Reshaping a nanobody against a TIGR02444 family protein

The target is a TIGR02444 family protein from a Pseudomonadales bacterium: MSAHESFWDYSCRVYALPGVSTLCLRLQNEHGQDVNMLLFAAWFAGTRGELSDALLQQALAFSQSWAGAVVRPLRGARGWLKETLEDLSPVSTLERDGMQELRTQIKALELRTEQYQQTRLEALVSDVVQALTARQQQHAMSVNLQRVAACYTQPSPALQEALSALCSALASA

The starting nanobody, numbered sequentially along its chain: QVQLVESGGALVQPGGSLRLSCAASGFPDDGFISRWYRQAPGKEREWVAGMADFYGSASYEDSVKGRFTISRDDARNTVYLQMNSLKPEDTAVYYCNVEDDDEYWGQGTQVTVSS

Folding the sequences together gives this model.
């Protein structure tokens, strides 16, 4: 991973890799995880190594409040509209177009709130990077992902399997 | 069932431009990730560009950043790769990849940049 890659650019790049989006959705929907916090943990590992306790707590304090108050409510509205549009048959072209336009705008706003979360998380991180070997990066990523996940839910074999798979998919980038 | 058909591959001189298209049938109206990969002779397939398309964000492999642009026309269910300032090392078969719940691949389109 390039030391100059922003958190947002990293997230877009890895999300487009095989398997990453599916694993992130599984972690979010089945294990109550915040994907932006997981991606922050992985991004930080690549250039700076393991999260300190202080940094992790700062990131959590902001993210849990922001995601709960802003990101997840917009995601819920977008999801409801998607399911409603898929279930509406027959529906007038005017009604369908109106709902679809609103869903598109809500989707764009949801994205901007996720970008804002990432901007705030990145602002907590110093510009100083570390020279890390690939082995050091992979170890830090595994540790960071496990520590973030533990803040959101209790460990389980299914959670550990999903985190391990995500770590592997990100390392193949 | 989603089917992907790439087009636009051609023989072009260094410094030239091409626009690849990936026309999709059976797409959901939204909510998919679009990617372009390429595979040069004797090399492994490599990611070139991706668009996390729920949100419209795009990202690029370093060697193509600033020269290639991924885009999408939802009305036509088509994903594009605009390639400018082409170099001989861009010679490859280019593959369109789309992911919703499942992953779909096109058959590929050949781009040749002669030197």
């Amino acid at each position: 991973m390039s030391a100059h890659e922003s958190f947002w650019d990293y997230s877009c790049r890895v999300y487009a890799l095989p398997g990453v989006s599916t694993l992130c959705l599984r972690l979010q929907n089945e294990h109550g995880q915040d994907v932006n916090m997981l991606l922050f943990a992985a991004w930080f590992a690549g250039t700076r190594g393991e999260l300190s306790d202080a940094l992790l707590q700062q990131a959590l304090a902001f993210s849990q409040s922001w995601a709960g108050a802003v990101v997840r409510p917009l995601r819920g509205a977008r999801g409801w509209l998607k399911e409603t549009l898929e279930d509406l048959s027959p529906v007038s072209t005017l009604e369908r177009d109106g709902m679809q336009e609103l869903r598109t705008q809500i989707k764009a706003l949801e994205l901007r709130t996720e970008q804002y979360q990432q901007t705030r998380l990145e602002a907590l991180v110093s510009d100083v990077v570390q020279a890390l070997t690939a082995r050091q990066q992979q170890h830090a990523m595994s540790v960071n992902l496990q520590r973030v996940a533990a803040c959101y839910t209790q460990p389980s074999p299914a959670l550990q399997e999903a985190l391990s798979a995500l770590c592997s998919a990100l390392a193949s980038a | 069932q989603v089917q992907l058909v790439e087009s636009g591959g051609a023989l072009v001189q260094p410094g030239g431009s091409l626009r690849l298209s990936c026309a999709a049938s059976g797409f959901p109206d939204d909510g998919f990730i679009s990617r372009w990969y390429r595979q040069a002779p004797g090399k492994e397939r490599e990611w070139v560009a991706g668009m996390a398309d729920f949100y419209g964000s795009a990202s690029y492999e370093d060697s193509v950043k600033g020269r290639f642009t991924i885009s999408r026309d939802d009305a036509r269910n088509t994903v594009y790769l605009q390639m400018n300032s082409l170099k001989p090392e861009d010679t490859a078969v280019y593959y369109c990849n789309v992911e919703d719940d499942d992953e779909y691949w096109g058959q590929g389109t050949q781009v040749t940049v002669s030197s």

All structures and binding outcomes here come from computer prediction, and none has been measured experimentally.

Round 1 combines R35Y in the nanobody's CDR1 with G50L in CDR2, and predicted binding is reduced. A positive charge gives way to an aromatic ring, and glycine to a branched hydrocarbon. Neither this variant nor the start settles into a reliable position on the target, so no contact can explain the drop. The starting design remains the current lead.

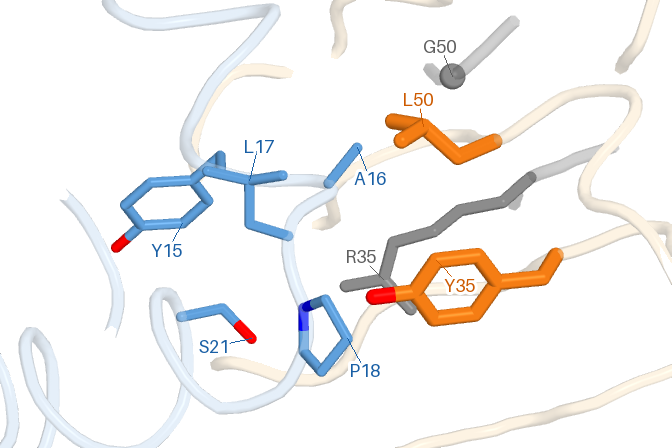
R35Y and G50L near target Y15 to P18 and S21, with old side chains in gray, new ones in orange and target residues in blue. In every panel, a dashed line is a polar contact in that particular model; the text follows the consensus of the predictions, so the two can differ.

Round 2 makes two CDR2 replacements, D53T and S59R, and predicted affinity is lower. Together they make the loop more positive, removing an acid and adding a base. The binding mode is still uncertain, and neither is kept.

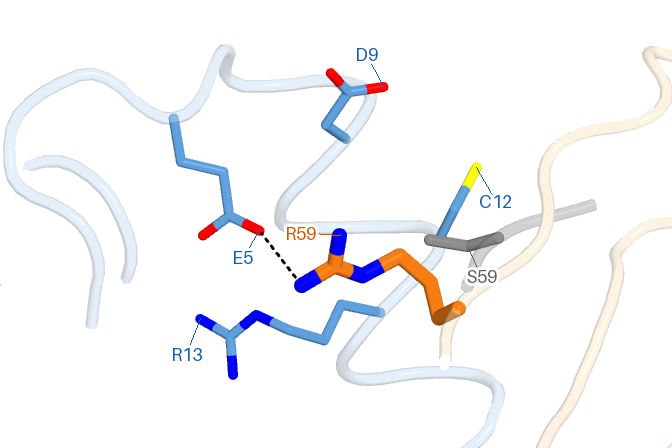
S59R with target E5, D9, C12 and R13.

In round 3, G56P in CDR2 and E103N in CDR3 leave predicted binding essentially unchanged. Proline restricts the backbone and asparagine removes a charge, but the model still cannot place the nanobody with confidence. The start stays in place.

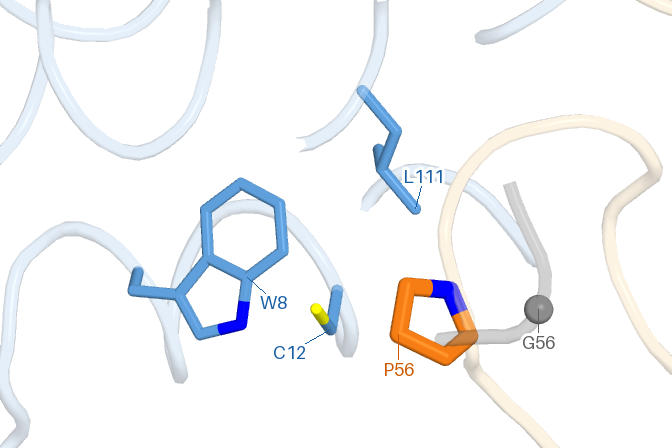
G56P with target W8, C12 and L111.

Round 4 pairs G50L with Y55M, both in CDR2, and predicted binding is reduced. Methionine is hydrophobic but lacks tyrosine's ring and hydroxyl. With no dependable pose to inspect, the cause is unclear, and the pair is dropped.

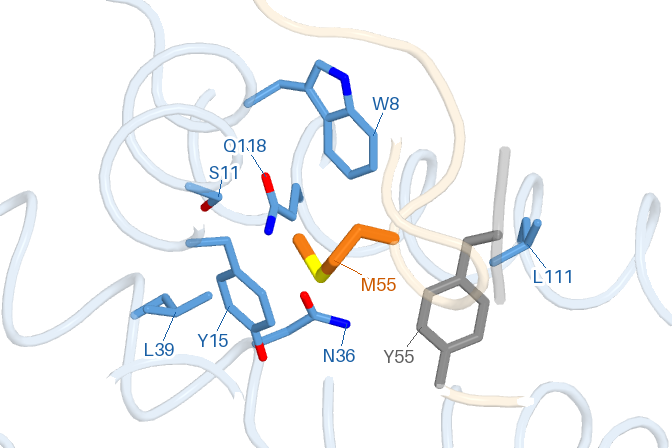
Y55M with the old binder laid onto the new pose, among target residues including W8, Y15 and L111.

For round 5, D29I in CDR1 joins G50F in CDR2, giving lower predicted affinity. Both add hydrophobic bulk, one at the cost of a negative charge. Such bulk helps only if it meets a complementary surface, and the pose is again too uncertain to tell. The start is still the current lead.

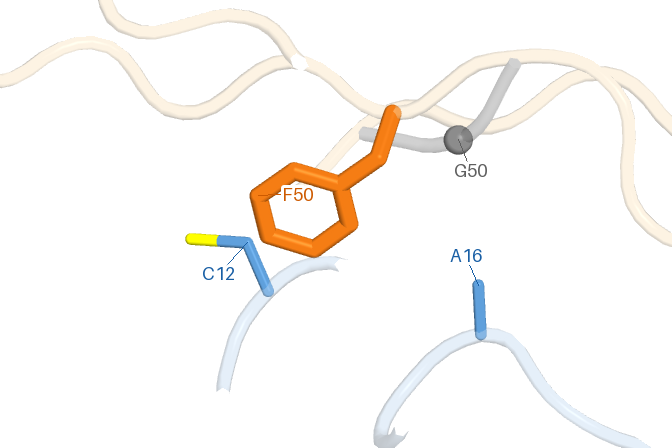
G50F with target C12 and A16.

Round 6 tries D53N alone in CDR2, and predicted binding is greatly improved. The nanobody now takes a well-defined position, yet N53 makes no lasting contact with the target, so direct contacts do not explain the gain. Asparagine keeps aspartate's shape without its charge, which may favor a useful loop conformation or ease an electrostatic penalty. Losing the charge is no guarantee, since D53T also removed it in the weaker round 2 pair. The D53N design becomes the current lead.

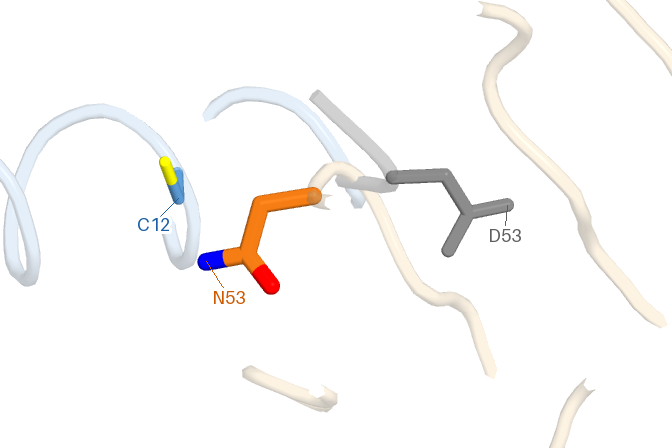
D53N near target C12, with the old binder laid onto the new pose.

Round 7 brings G31Y in CDR1 and S57V in CDR2, and predicted affinity is higher. The glycine offered only a backbone hydrogen bond to target K107. Tyrosine keeps that bond and lies against target K107, A108 and L111, a helical surface whose hydrocarbon parts suit a broad ring. The serine only grazed target D9, C12 and R13, whereas valine fits against C12 and R13. Nanobody I33 also gains contact with target Y15 and A16, and nanobody R35 with A16. Closer packing probably accounts for the gain, though the credit cannot be divided. Both replacements enter the current lead.

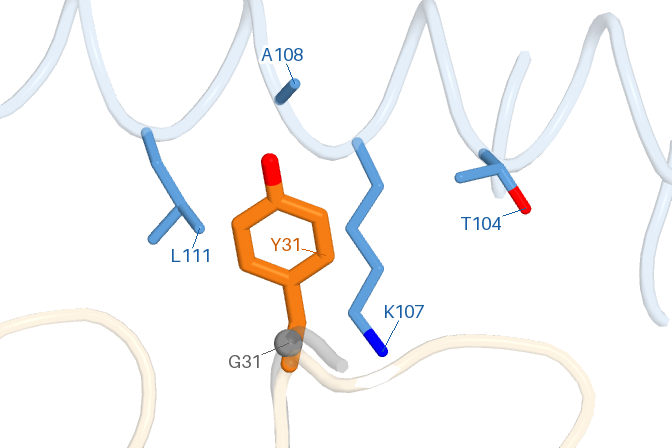
G31Y with target T104, K107, A108 and L111.

With Y31K in CDR1 and M51V in CDR2, round 8 reduces predicted binding. Lysine retains the backbone bond and the packing with target K107 and A108, but loses L111 and brings a positive charge near the target's own lysine. Nanobody position 51 only brushes target A16, whether methionine or valine, while nanobody I33 and R35 lose their packing there. The thinner hydrophobic contact is a plausible cause, and the pair is discarded.

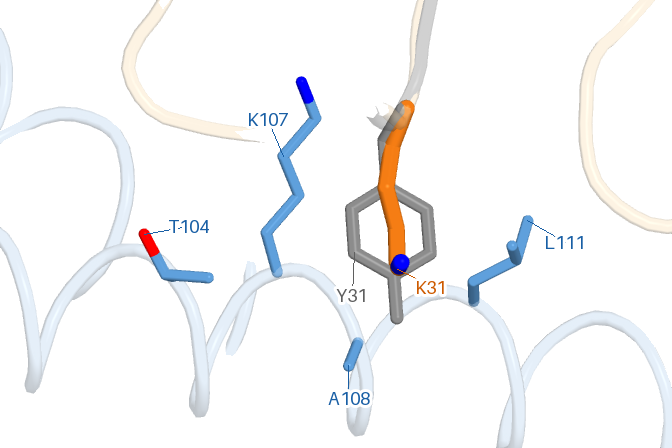
Y31K with target T104, K107, A108 and L111.

Round 9 tests G50I and S59T in CDR2, and predicted binding is about the same. Where glycine hardly reached target A16, isoleucine rests against A16 and the loop residue P18. Serine's hydrogen bond to the backbone of target R13 is replaced by one from threonine to the backbone of A16, with added packing.

The pose also shifts. Nanobody P28 leaves target Q100, and nanobody D29 loses its packing with target T104 and its salt bridge to K107. Its neighbor D30 instead forms salt bridges with target R103 and K107 and a backbone hydrogen bond to K107. Gains and losses appear to cancel, so the current lead stands.

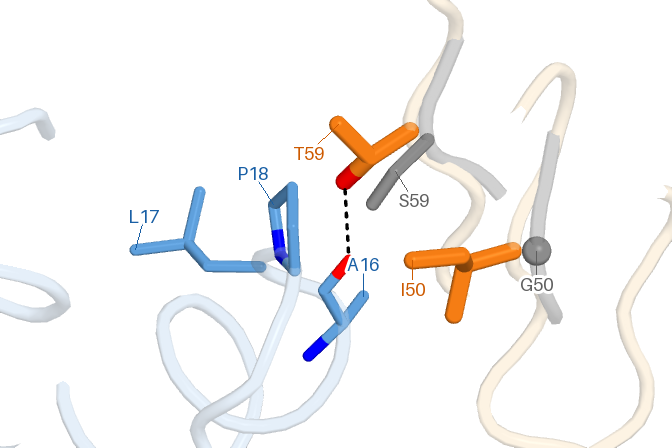
S59T and G50I with target A16, L17 and P18, the old binder laid onto the new pose.

Predicted affinity is lower in round 10, which combines Y31Q in CDR1 with S59E in CDR2. Glutamine only skims the target K107, A108 and L111 patch that tyrosine covered, and the backbone bond disappears. Glutamate gains packing and a salt bridge with target R13 but gives up serine's bond to that residue's backbone. Nanobody I33 and R35 again loosen from target A16. An attractive charge pair seems insufficient to offset these losses, and neither replacement is kept.

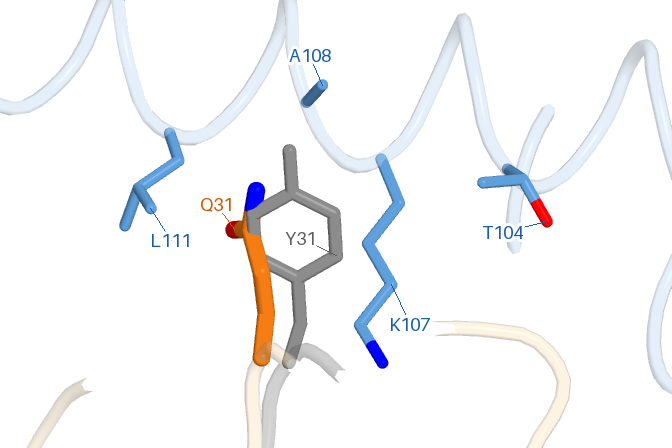
Y31Q with target T104, K107, A108 and L111.

Round 11 introduces G50R and A58W in CDR2, and predicted binding is sharply reduced. The original glycine and alanine lay at the edge of contact with target A16 and R13, respectively. With the large side chains, the model no longer finds a reliable pose. Crowding is a possible reason, as is arginine's charge near a mostly nonpolar patch. Size alone need not be the trouble at position 50, since isoleucine was tolerated in round 9. The current lead is unaffected.

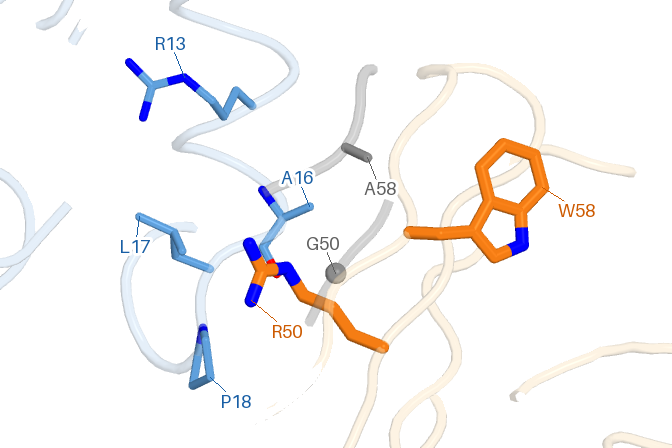
G50R and A58W with target R13, A16, L17 and P18.

In round 12, R35L in CDR1 and D101E in CDR3 lower predicted affinity. The arginine lay against target A16 and hydrogen-bonded to S21 and to the backbone of Y15 and A16. Leucine's side chain cannot make such bonds and only brushes target A16, L17 and P18. Nanobody W47 also loses its bond to the backbone of target A16, and packing by nanobody D29 and I33 weakens.

The longer glutamate, meanwhile, keeps aspartate's salt bridges to target R78 and R103 and extends them to K82 and K107, and nanobody D100 pairs with K107 too. Exposed salt bridges often add little because water competes for the charges, so the lost arginine network may matter more. The pair is dropped.

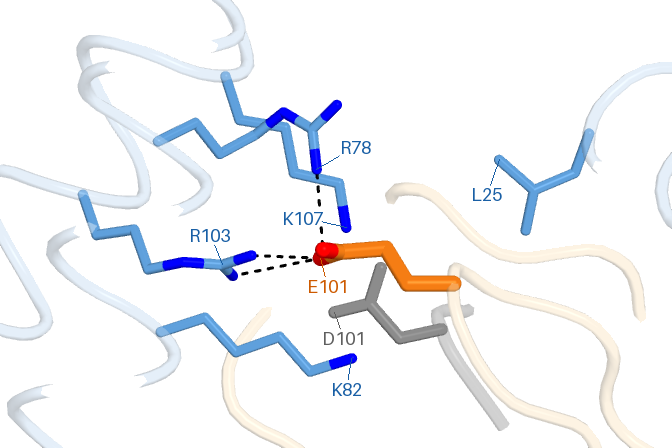
D101E with target L25, R78, K82, R103 and K107.

Round 13 makes A52L in CDR2 and E103Q in CDR3, and predicted binding is improved. Alanine scarcely reached target C12 and A16, while leucine nestles against C12, Y15 and A16, a largely nonpolar stretch of helix. The glutamate had no lasting contact, and the neutral glutamine only grazes target T22. The leucine's packing is the more visible explanation, but removing a charge may also contribute. Both are carried into the current lead.

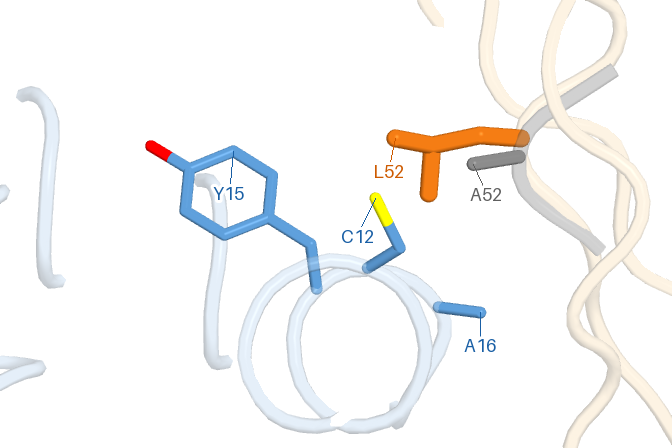
A52L with target C12, Y15 and A16.

Y31F in CDR1 and Y55S in CDR2 make up round 14, where predicted affinity is lower. Phenylalanine lacks only tyrosine's hydroxyl, yet it keeps no steady hold on target K107, A108 or L111. Nanobody Y55 lay against target W8 and C12 and hydrogen-bonded to D9, whereas serine just skims C12. Nanobody R35 loses its packing with target A16 and its bond to the backbone of Y15. New contacts from nanobody D29, D30 and F54, to target R103, K107 and W8 respectively, apparently do not compensate. Either replacement could be responsible, and both tyrosines stay.

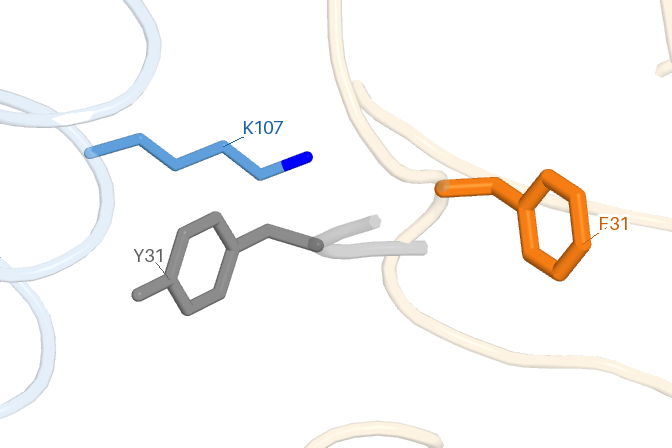
Y31F near target K107, with the old binder laid onto the new pose.

Round 15 changes only D29N in CDR1, and predicted affinity is much lower. The aspartate formed a salt bridge with target K107 and both touched and hydrogen-bonded to T104. Asparagine keeps only a faint contact with T104, and nearby nanobody Y31 comes away from target K107, A108 and L111. This is despite new contacts from nanobody F32 to target Y15 and L111, and from nanobody D100 to target R103. The negative charge probably anchors CDR1 and helps seat the tyrosine. The same chemical swap that helped at position 53 hurts here, and it is discarded.

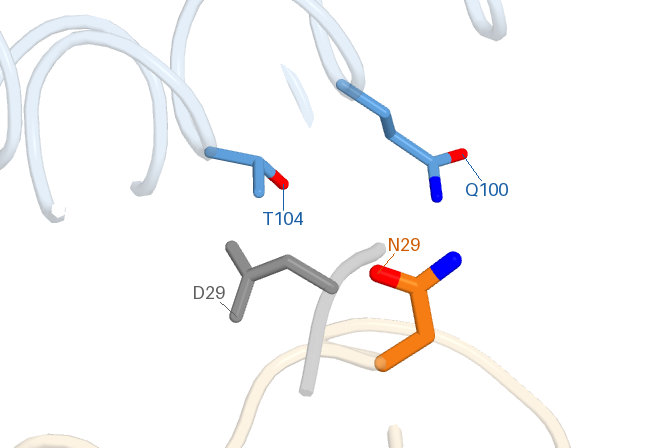
D29N with target Q100 and T104, the old binder laid onto the new pose.

The best design is the current lead from round 13, carrying G31Y, A52L, D53N, S57V and E103Q. Its predicted affinity is far higher than the start's, and its interface is modelled with confidence.

Its sequence is: QVQLVESGGALVQPGGSLRLSCAASGFPDDYFISRWYRQAPGKEREWVAGMLNFYGVASYEDSVKGRFTISRDDARNTVYLQMNSLKPEDTAVYYCNVEDDDQYWGQGTQVTVSS

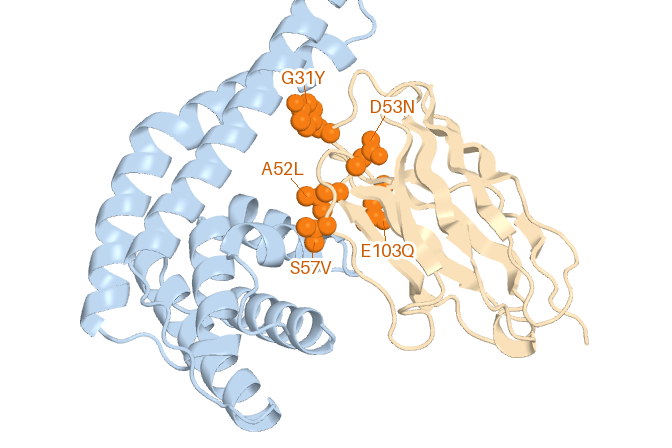
The whole final complex, with the target in pale blue, the binder in pale orange and side chains that differ from the start as orange spheres.

Against this target, the predictions favor a CDR1 with aspartate at position 29 to engage target T104 and K107, and tyrosine at 31 to cover K107, A108 and L111. Along the target's W8 to A16 stretch, they favor hydrophobic side chains at nanobody 33, 52 and 57 and tyrosine at 55. Nanobody R35, W47 and S59 supply hydrogen bonds to the target backbone, acidic D101 faces target R78 and R103, and position 53 does best as asparagine despite lacking steady contact.

The predictions argue against neutralizing nanobody D29, replacing either of those tyrosines, or placing very large residues at 50 and 58 together. They also disfavor trading close packing and backbone hydrogen bonds for extra salt bridges. Apart from D53N and D29N, these preferences rest on paired replacements or modelled contacts, so each position's individual contribution is less certain.